# Binder swaps against a bacterial PatA-like domain

The target is a bacterial PatA-like N-terminal domain-containing protein.

Target sequence: MNQFSAAEILQMSCLSQRSGRFTFKSSRGNSEIYLQHGSVRHAIYGSLEGEAAVAEIFRWRQGRFYFEEGIISQVQTVDRPWPHLLIDNLQKFDETLELAGG

Starting minibinder: NLYAFAKYFADPKRRKKMKKIAKKYPEFAKAIREILELGFEKAKKKKLSKEERKQYKKLKKKAYKAVKEADKDEEEAEILYTLWVFVRKLVN

Computed backbone of the complex, before any changes:
Amino acid sequence: MNQFSAAEILQMSCLSQRSGRFTFKSSRGNSEIYLQHGSVRHAIYGSLEGEAAVAEIFRWRQGRFYFEEGIISQVQTVDRPWPHLLIDNLQKFDETLELAGG
Amino acid sequence: NLYAFAKYFADPKRRKKMKKIAKKYPEFAKAIREILELGFEKAKKKKLSKEERKQYKKLKKKAYKAVKEADKDEEEAEILYTLWVFVRKLVN
């Protein structure tokens, strides 16, 4: 079982302006996140899509992942800039850590 | 990781933009400097005091607010986020 941080993987991929599809495989299930020129365009986790799917995937710490360069989503369910998208999720994560540490 | 952070901020265009950001977001710039100092204190003495942790919590709120309120200039929001995440790792 590989350890990873979906949050760090997303940030690095957005900074590098990558285009393609991440597939994440974890004990919670499988998910996909589609990037185009460093922007998150679409995400899927079970019945969740878009920002709701990103919020669930953001917390994942274990599993496997791989990236398929150039696979582009035909739909757009996320259209916020990636820093705004990720900052909300990072803040919620910090609030969880503060409660656990309090 | 530290290498990726160093390469990101080595770009002269980003350094120039960082100077503009410090003027445009002075509360964020001040918070980042104070958090960086807390990070050096933690590295030096291994643990921050309860008072320093309380200070960090207040500074953290300012950092989050600034990233959320960044203009639609995506590069500014990107730089704010990336800088915040870096100093956050030094203290968290």

All structures and outcomes here come from computation, not from experiment.

## 1. Y81N

Problem: The starting design is the first reference. Y81, on its fifth helix, nestles among target Q11, W82, P83, L86, I87 and L90. Would Y81N help or hurt the predicted interaction?

Solution: Hurt, badly. The variant cannot be placed reliably on the target. Small, polar asparagine probably cannot replace a ring on this largely nonpolar patch.

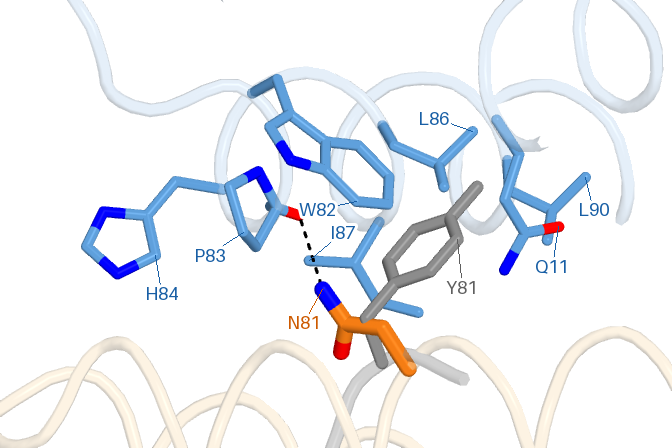
Y81N near target W82, L86, I87 and L90, with the old side chain gray, the new one orange and the target's residues blue. Dashes in these pictures mark polar contacts in a single prediction; the text follows the consensus of the predictions, so the two can differ.

## 2. K60I

Problem: K60, on the binder's fourth helix, forms salt bridges with target D94 and E98. Is K60I a predicted upgrade?

Solution: No, a steep downgrade, with no dependable binding arrangement. Isoleucine likely lacks the reach and charge that these acidic residues favor.

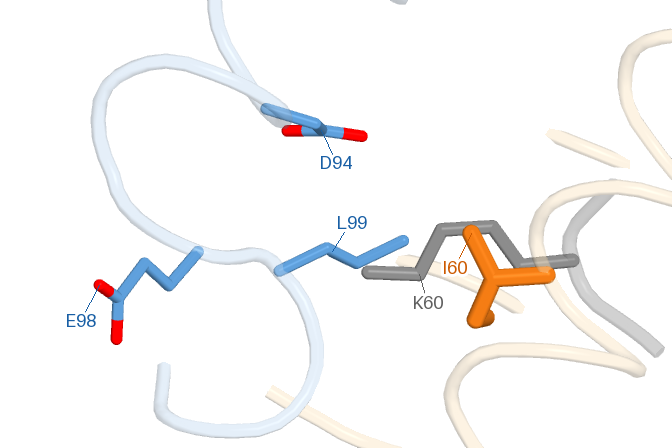
K60I with target D94, E98 and L99.

## 3. Y81G

Problem: Y81G removes the binder side chain that covers the target patch around W82, L86 and L90. Is this variant predicted to bind less well than the reference?

Solution: Yes, far less well, and its position on the target is uncertain. Glycine presumably leaves the patch uncovered and may also loosen the helix.

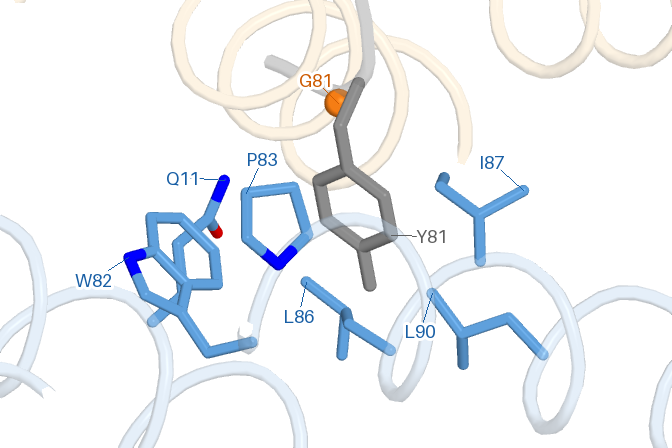
Y81G with target Q11, W82, P83, L86, I87 and L90.

## 4. Y8Q

Problem: Y8, on the binder's first helix, rests against target L15. Is Y8Q harmful or helpful in the model?

Solution: Neither, apparently, so the reference stands. Q8 makes no lasting contact, and binder A77 loses its hold on target H84. The L15 contact from this position seems dispensable.

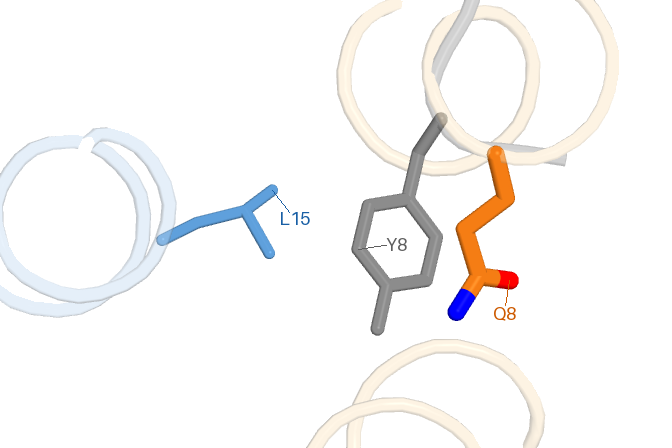
Y8Q beside target L15.

## 5. Y64R/T82L/V85L

Problem: Binder Y64, on the fourth helix, lies against target I87, L90, Q91 and D94, hydrogen bonding to D94 and the L90 backbone. On the fifth helix, T82 grazes target Q11, L15 and W82, while V85 grazes Q11 and L90. Would Y64R/T82L/V85L help or hurt predicted binding?

Solution: Hurt, severely. No trustworthy complex emerges. Losing the ring or crowding the interface with leucines could be responsible, but the swaps cannot be judged separately.

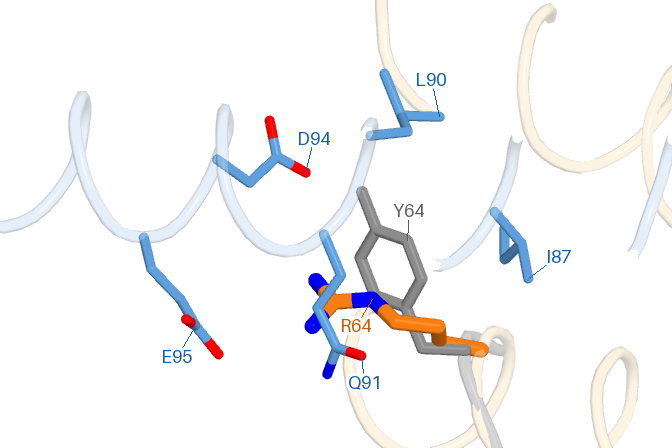
Y64R, with the variant overlaid on the reference, near target I87, L90, Q91 and D94.

## 6. V85A

Problem: Binder V85 only brushes target Q11 and L90. Is V85A a predicted upgrade?

Solution: Yes, an upgrade, and this becomes the reference. A85 brushes just Q11, and binder A77 loses contact with target H84. The contacts do not explain the gain, though alanine favors helices more than valine does and may let its neighbors settle.

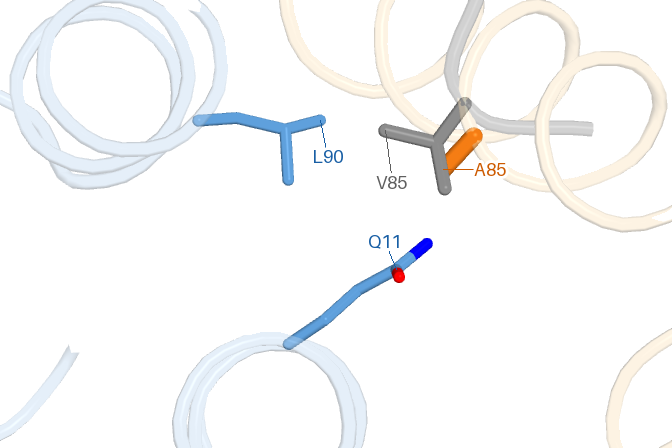
V85A with target Q11 and L90.

## 7. K42A

Problem: K42, on the binder's third helix, has no regular contact with the target. Is the K42A variant expected to bind less well than the reference?

Solution: Yes, less well. A42 also stays clear of the target. Binder R88 gains packing against target D94, while binder N92 loses its hydrogen bond to it. Any effect is probably indirect, and its cause is unclear.

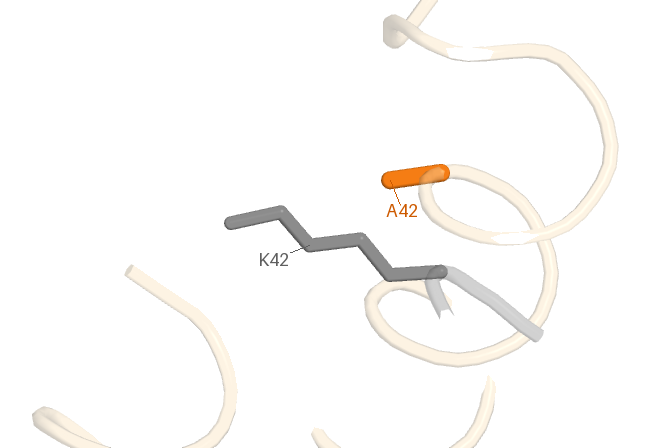
K42A, with no target residue near enough to be drawn.

## 8. W84Y

Problem: W84, on the binder's fifth helix, makes only glancing contact with target I87 and L90. Is W84Y harmful or helpful to predicted binding?

Solution: Helpful, apparently, and it joins V85A in the reference. Y84 sits firmly against I87 and L90 and hydrogen bonds to target D94. Binder K57 now reaches target E98, although binder Y64 gives up its contacts with L90. The smaller ring probably fits this nonpolar surface better.

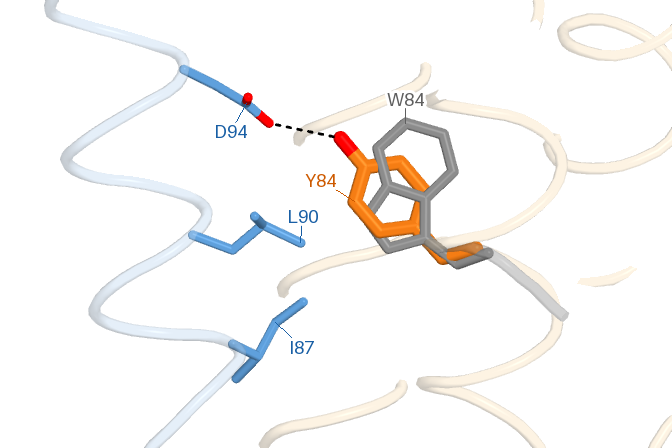
W84Y with target I87, L90 and D94.

## 9. N92A

Problem: N92, the binder's last residue, lightly touches target D94 in the current reference. Would N92A help or hurt the modelled interaction?

Solution: Hurt. A92 keeps no consistent contact. Asparagine can donate a hydrogen bond to D94, as it does in the starting design, so even a loose polar contact may be useful here.

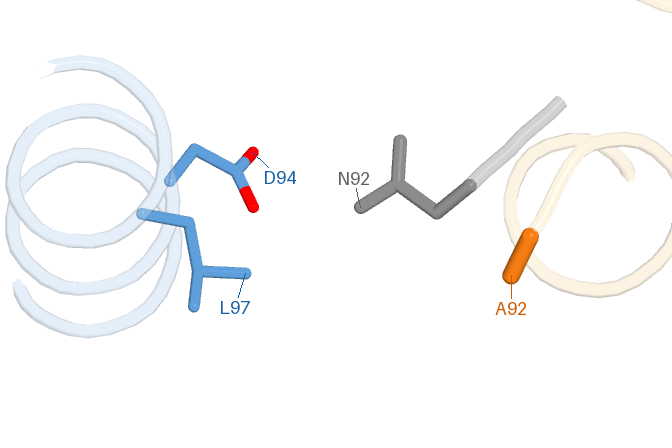
N92A with target D94 and L97.

## 10. Y81A

Problem: In the current reference, binder Y81 presses against target Q11, W82, L86, I87 and L90. Is Y81A a predicted upgrade?

Solution: No, a major downgrade. A81 merely skims target P83 and L86. Binder E78 loses its packing on target W82 and binder T82 its hydrogen bond to Q11, though binder A4 gains contact with target M12. Alanine suits a helix, so the likely fault, shared with asparagine and glycine, is too little bulk.

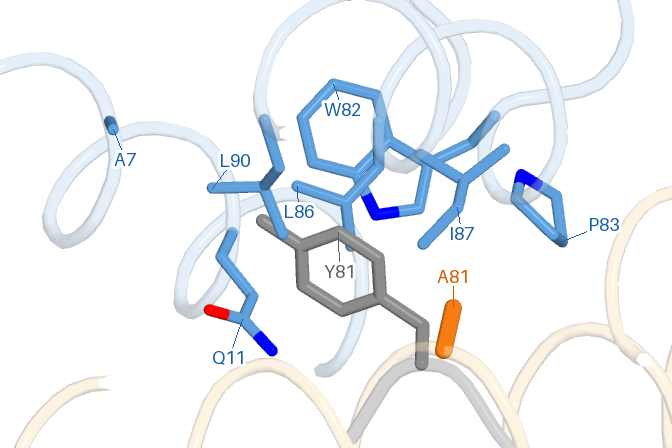
Y81A with target Q11, W82, P83, L86, I87 and L90.

## 11. R88D

Problem: R88, on the binder's fifth helix, lies along target L90 and forms a salt bridge with D94. Is the R88D variant predicted to bind less well than the reference?

Solution: Yes, much less well. The binder sits differently, and D88 finds no stable partner. Aspartate is probably too short to cover L90, and its negative charge would repel D94.

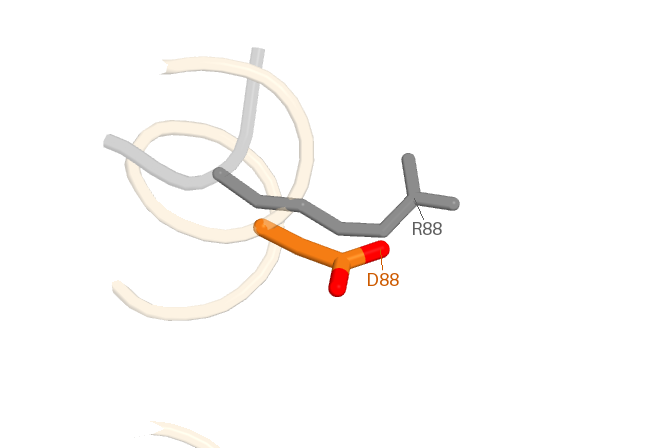
R88D, with the reference overlaid on the variant's model and no target residue near enough to be drawn.

## 12. Y64W/D71E/T82V

Problem: Binder Y64 contacts target I87 and Q91 and hydrogen bonds to D94. Binder D71, in a loop, leans on target H84, and binder T82 hydrogen bonds to Q11. Is Y64W/D71E/T82V harmful or helpful in the model?

Solution: Very harmful, apparently, leaving no credible placement on the target. The hydrogen-bonding hydroxyls of Y64 and T82 both disappear, as in variant 5. That may matter, but no single swap can be blamed.

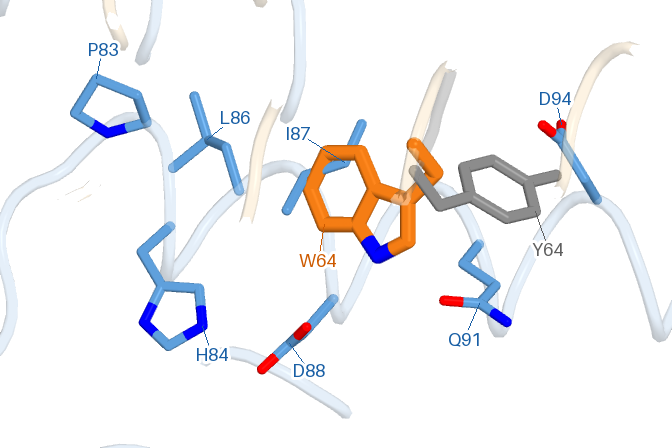
Y64W, with the variant overlaid on the reference, near target I87, Q91 and D94.

## 13. K60T

Problem: Binder K60 now forms a salt bridge with target E98. Would K60T help or hurt predicted binding?

Solution: Hurt. T60 does not hold on to the target, and binder Y84 loses its hydrogen bond to D94. Polar threonine and nonpolar isoleucine both fall short, suggesting that length and positive charge are what count here.

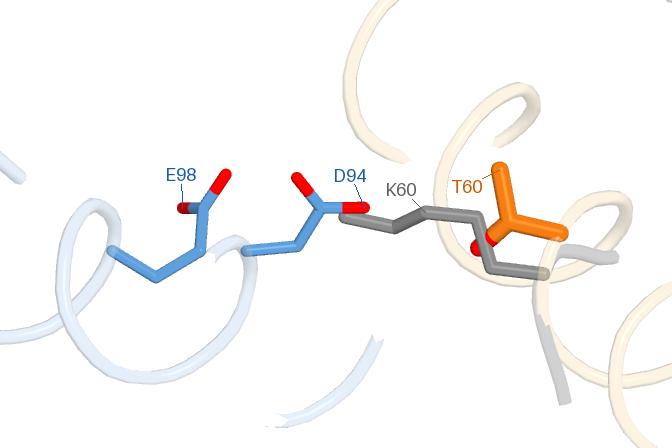
K60T with target D94 and E98.

## 14. E74Q

Problem: E74, early in the binder's fifth helix, rests on P81 in a target loop. Is E74Q a predicted upgrade?

Solution: No, more of a sidegrade, and the reference is unchanged. Q74 still meets P81, while binder E78 gains a hydrogen bond to target W82 and contact with P83. Glutamine has nearly the same shape as glutamate, and the charge seems unimportant.

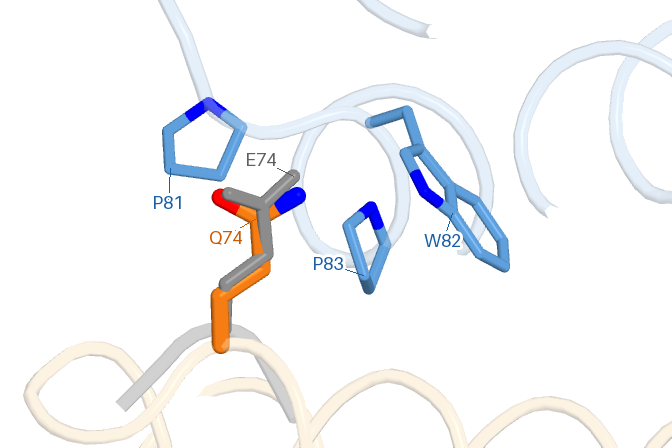
E74Q with target P81, W82 and P83.

## 15. E74Q/Y84F/K89R

Problem: Binder E74 meets target P81, and binder Y84 covers I87 and L90 while hydrogen bonding to D94. K89, on the binder's fifth helix, forms a salt bridge with target E8. Is the E74Q/Y84F/K89R variant expected to bind less well than the reference?

Solution: No, it is predicted to bind better, and all three swaps enter the reference. Q74 stays on P81, F84 stays on I87 and L90 without the hydrogen bond, and R89 pairs with E8. Binder K60 regains its salt bridge to D94, and binder E78 makes the same new contacts as in variant 14.

E74Q alone was neutral, so the gain presumably involves Y84F, K89R or the combination. The hydroxyl at position 84 appears unnecessary in this setting.

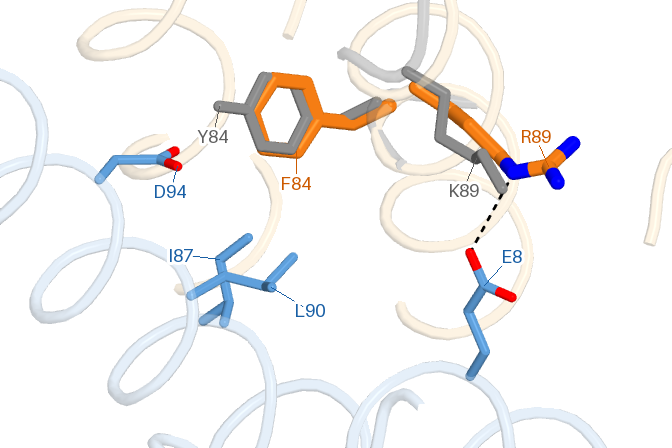
Y84F and K89R with target E8, I87, L90 and D94.

## 16. Q74W

Problem: Binder Q74 lies against target P81. Is Q74W harmful or helpful to predicted binding?

Solution: Harmful, apparently, so it is not kept. W74 still contacts P81, but binder E78 loses contact with target P83. Tryptophan often stacks well on proline, yet here its bulk may disturb the neighboring packing.

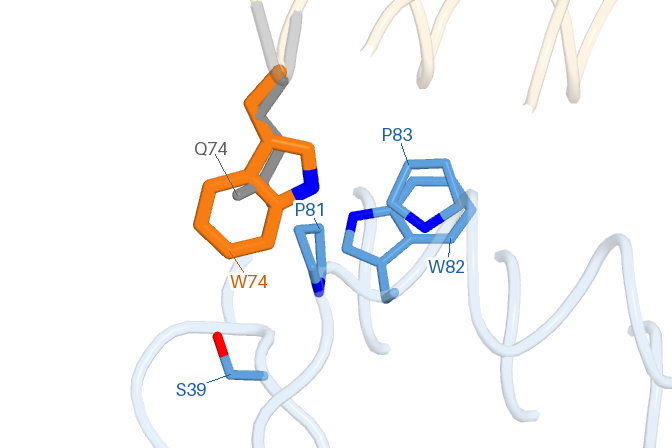
Q74W with target S39, P81, W82 and P83.

## What this target wants

The best design is variant 15, which differs from the start by E74Q/W84F/V85A/K89R. It is predicted to bind far better than the starting design, with a confidently modelled interface.

Final sequence: NLYAFAKYFADPKRRKKMKKIAKKYPEFAKAIREILELGFEKAKKKKLSKEERKQYKKLKKKAYKAVKEADKDQEEAEILYTLFAFVRRLVN

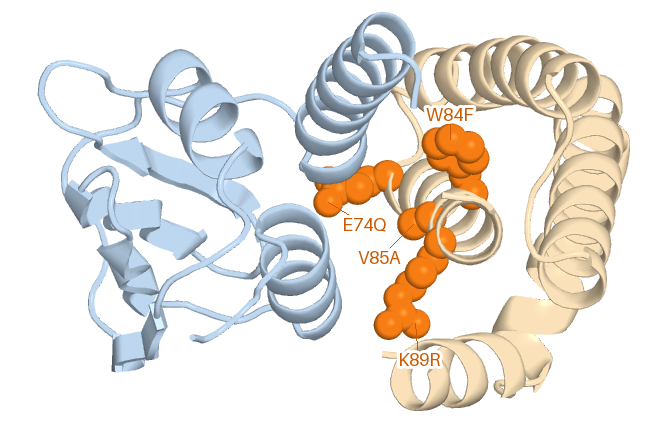
The final complex, with the target pale blue, the binder pale orange and side chains that differ from the start shown as orange spheres.

The predictions favor aromatic rings on the binder's fifth helix, covering the target's nonpolar patch of W82, P83, L86, I87 and L90. Binder Y81 is central, and every smaller replacement tried is very costly. Position 84 does better with tyrosine than tryptophan, and phenylalanine serves in the best design. Alanine is preferred to valine at 85.

Around this core, the predictions favor long, positive side chains facing the target's acids: binder K60 toward D94 and E98, and R88 toward D94. Binder K68 pairs with D88 and R89 with E8, though neither charge is tested by removal. Polar N92 is worth keeping, as probably are Y64 and T82, which are changed only in combinations.

Binder position 8 tolerates glutamine, and 74 accepts glutamate or glutamine. The models argue against shrinking Y81, putting short neutral residues at 60, placing an acid at 88 or adding tryptophan at 74. K42A also cautions against assuming that residues away from the interface are free to change.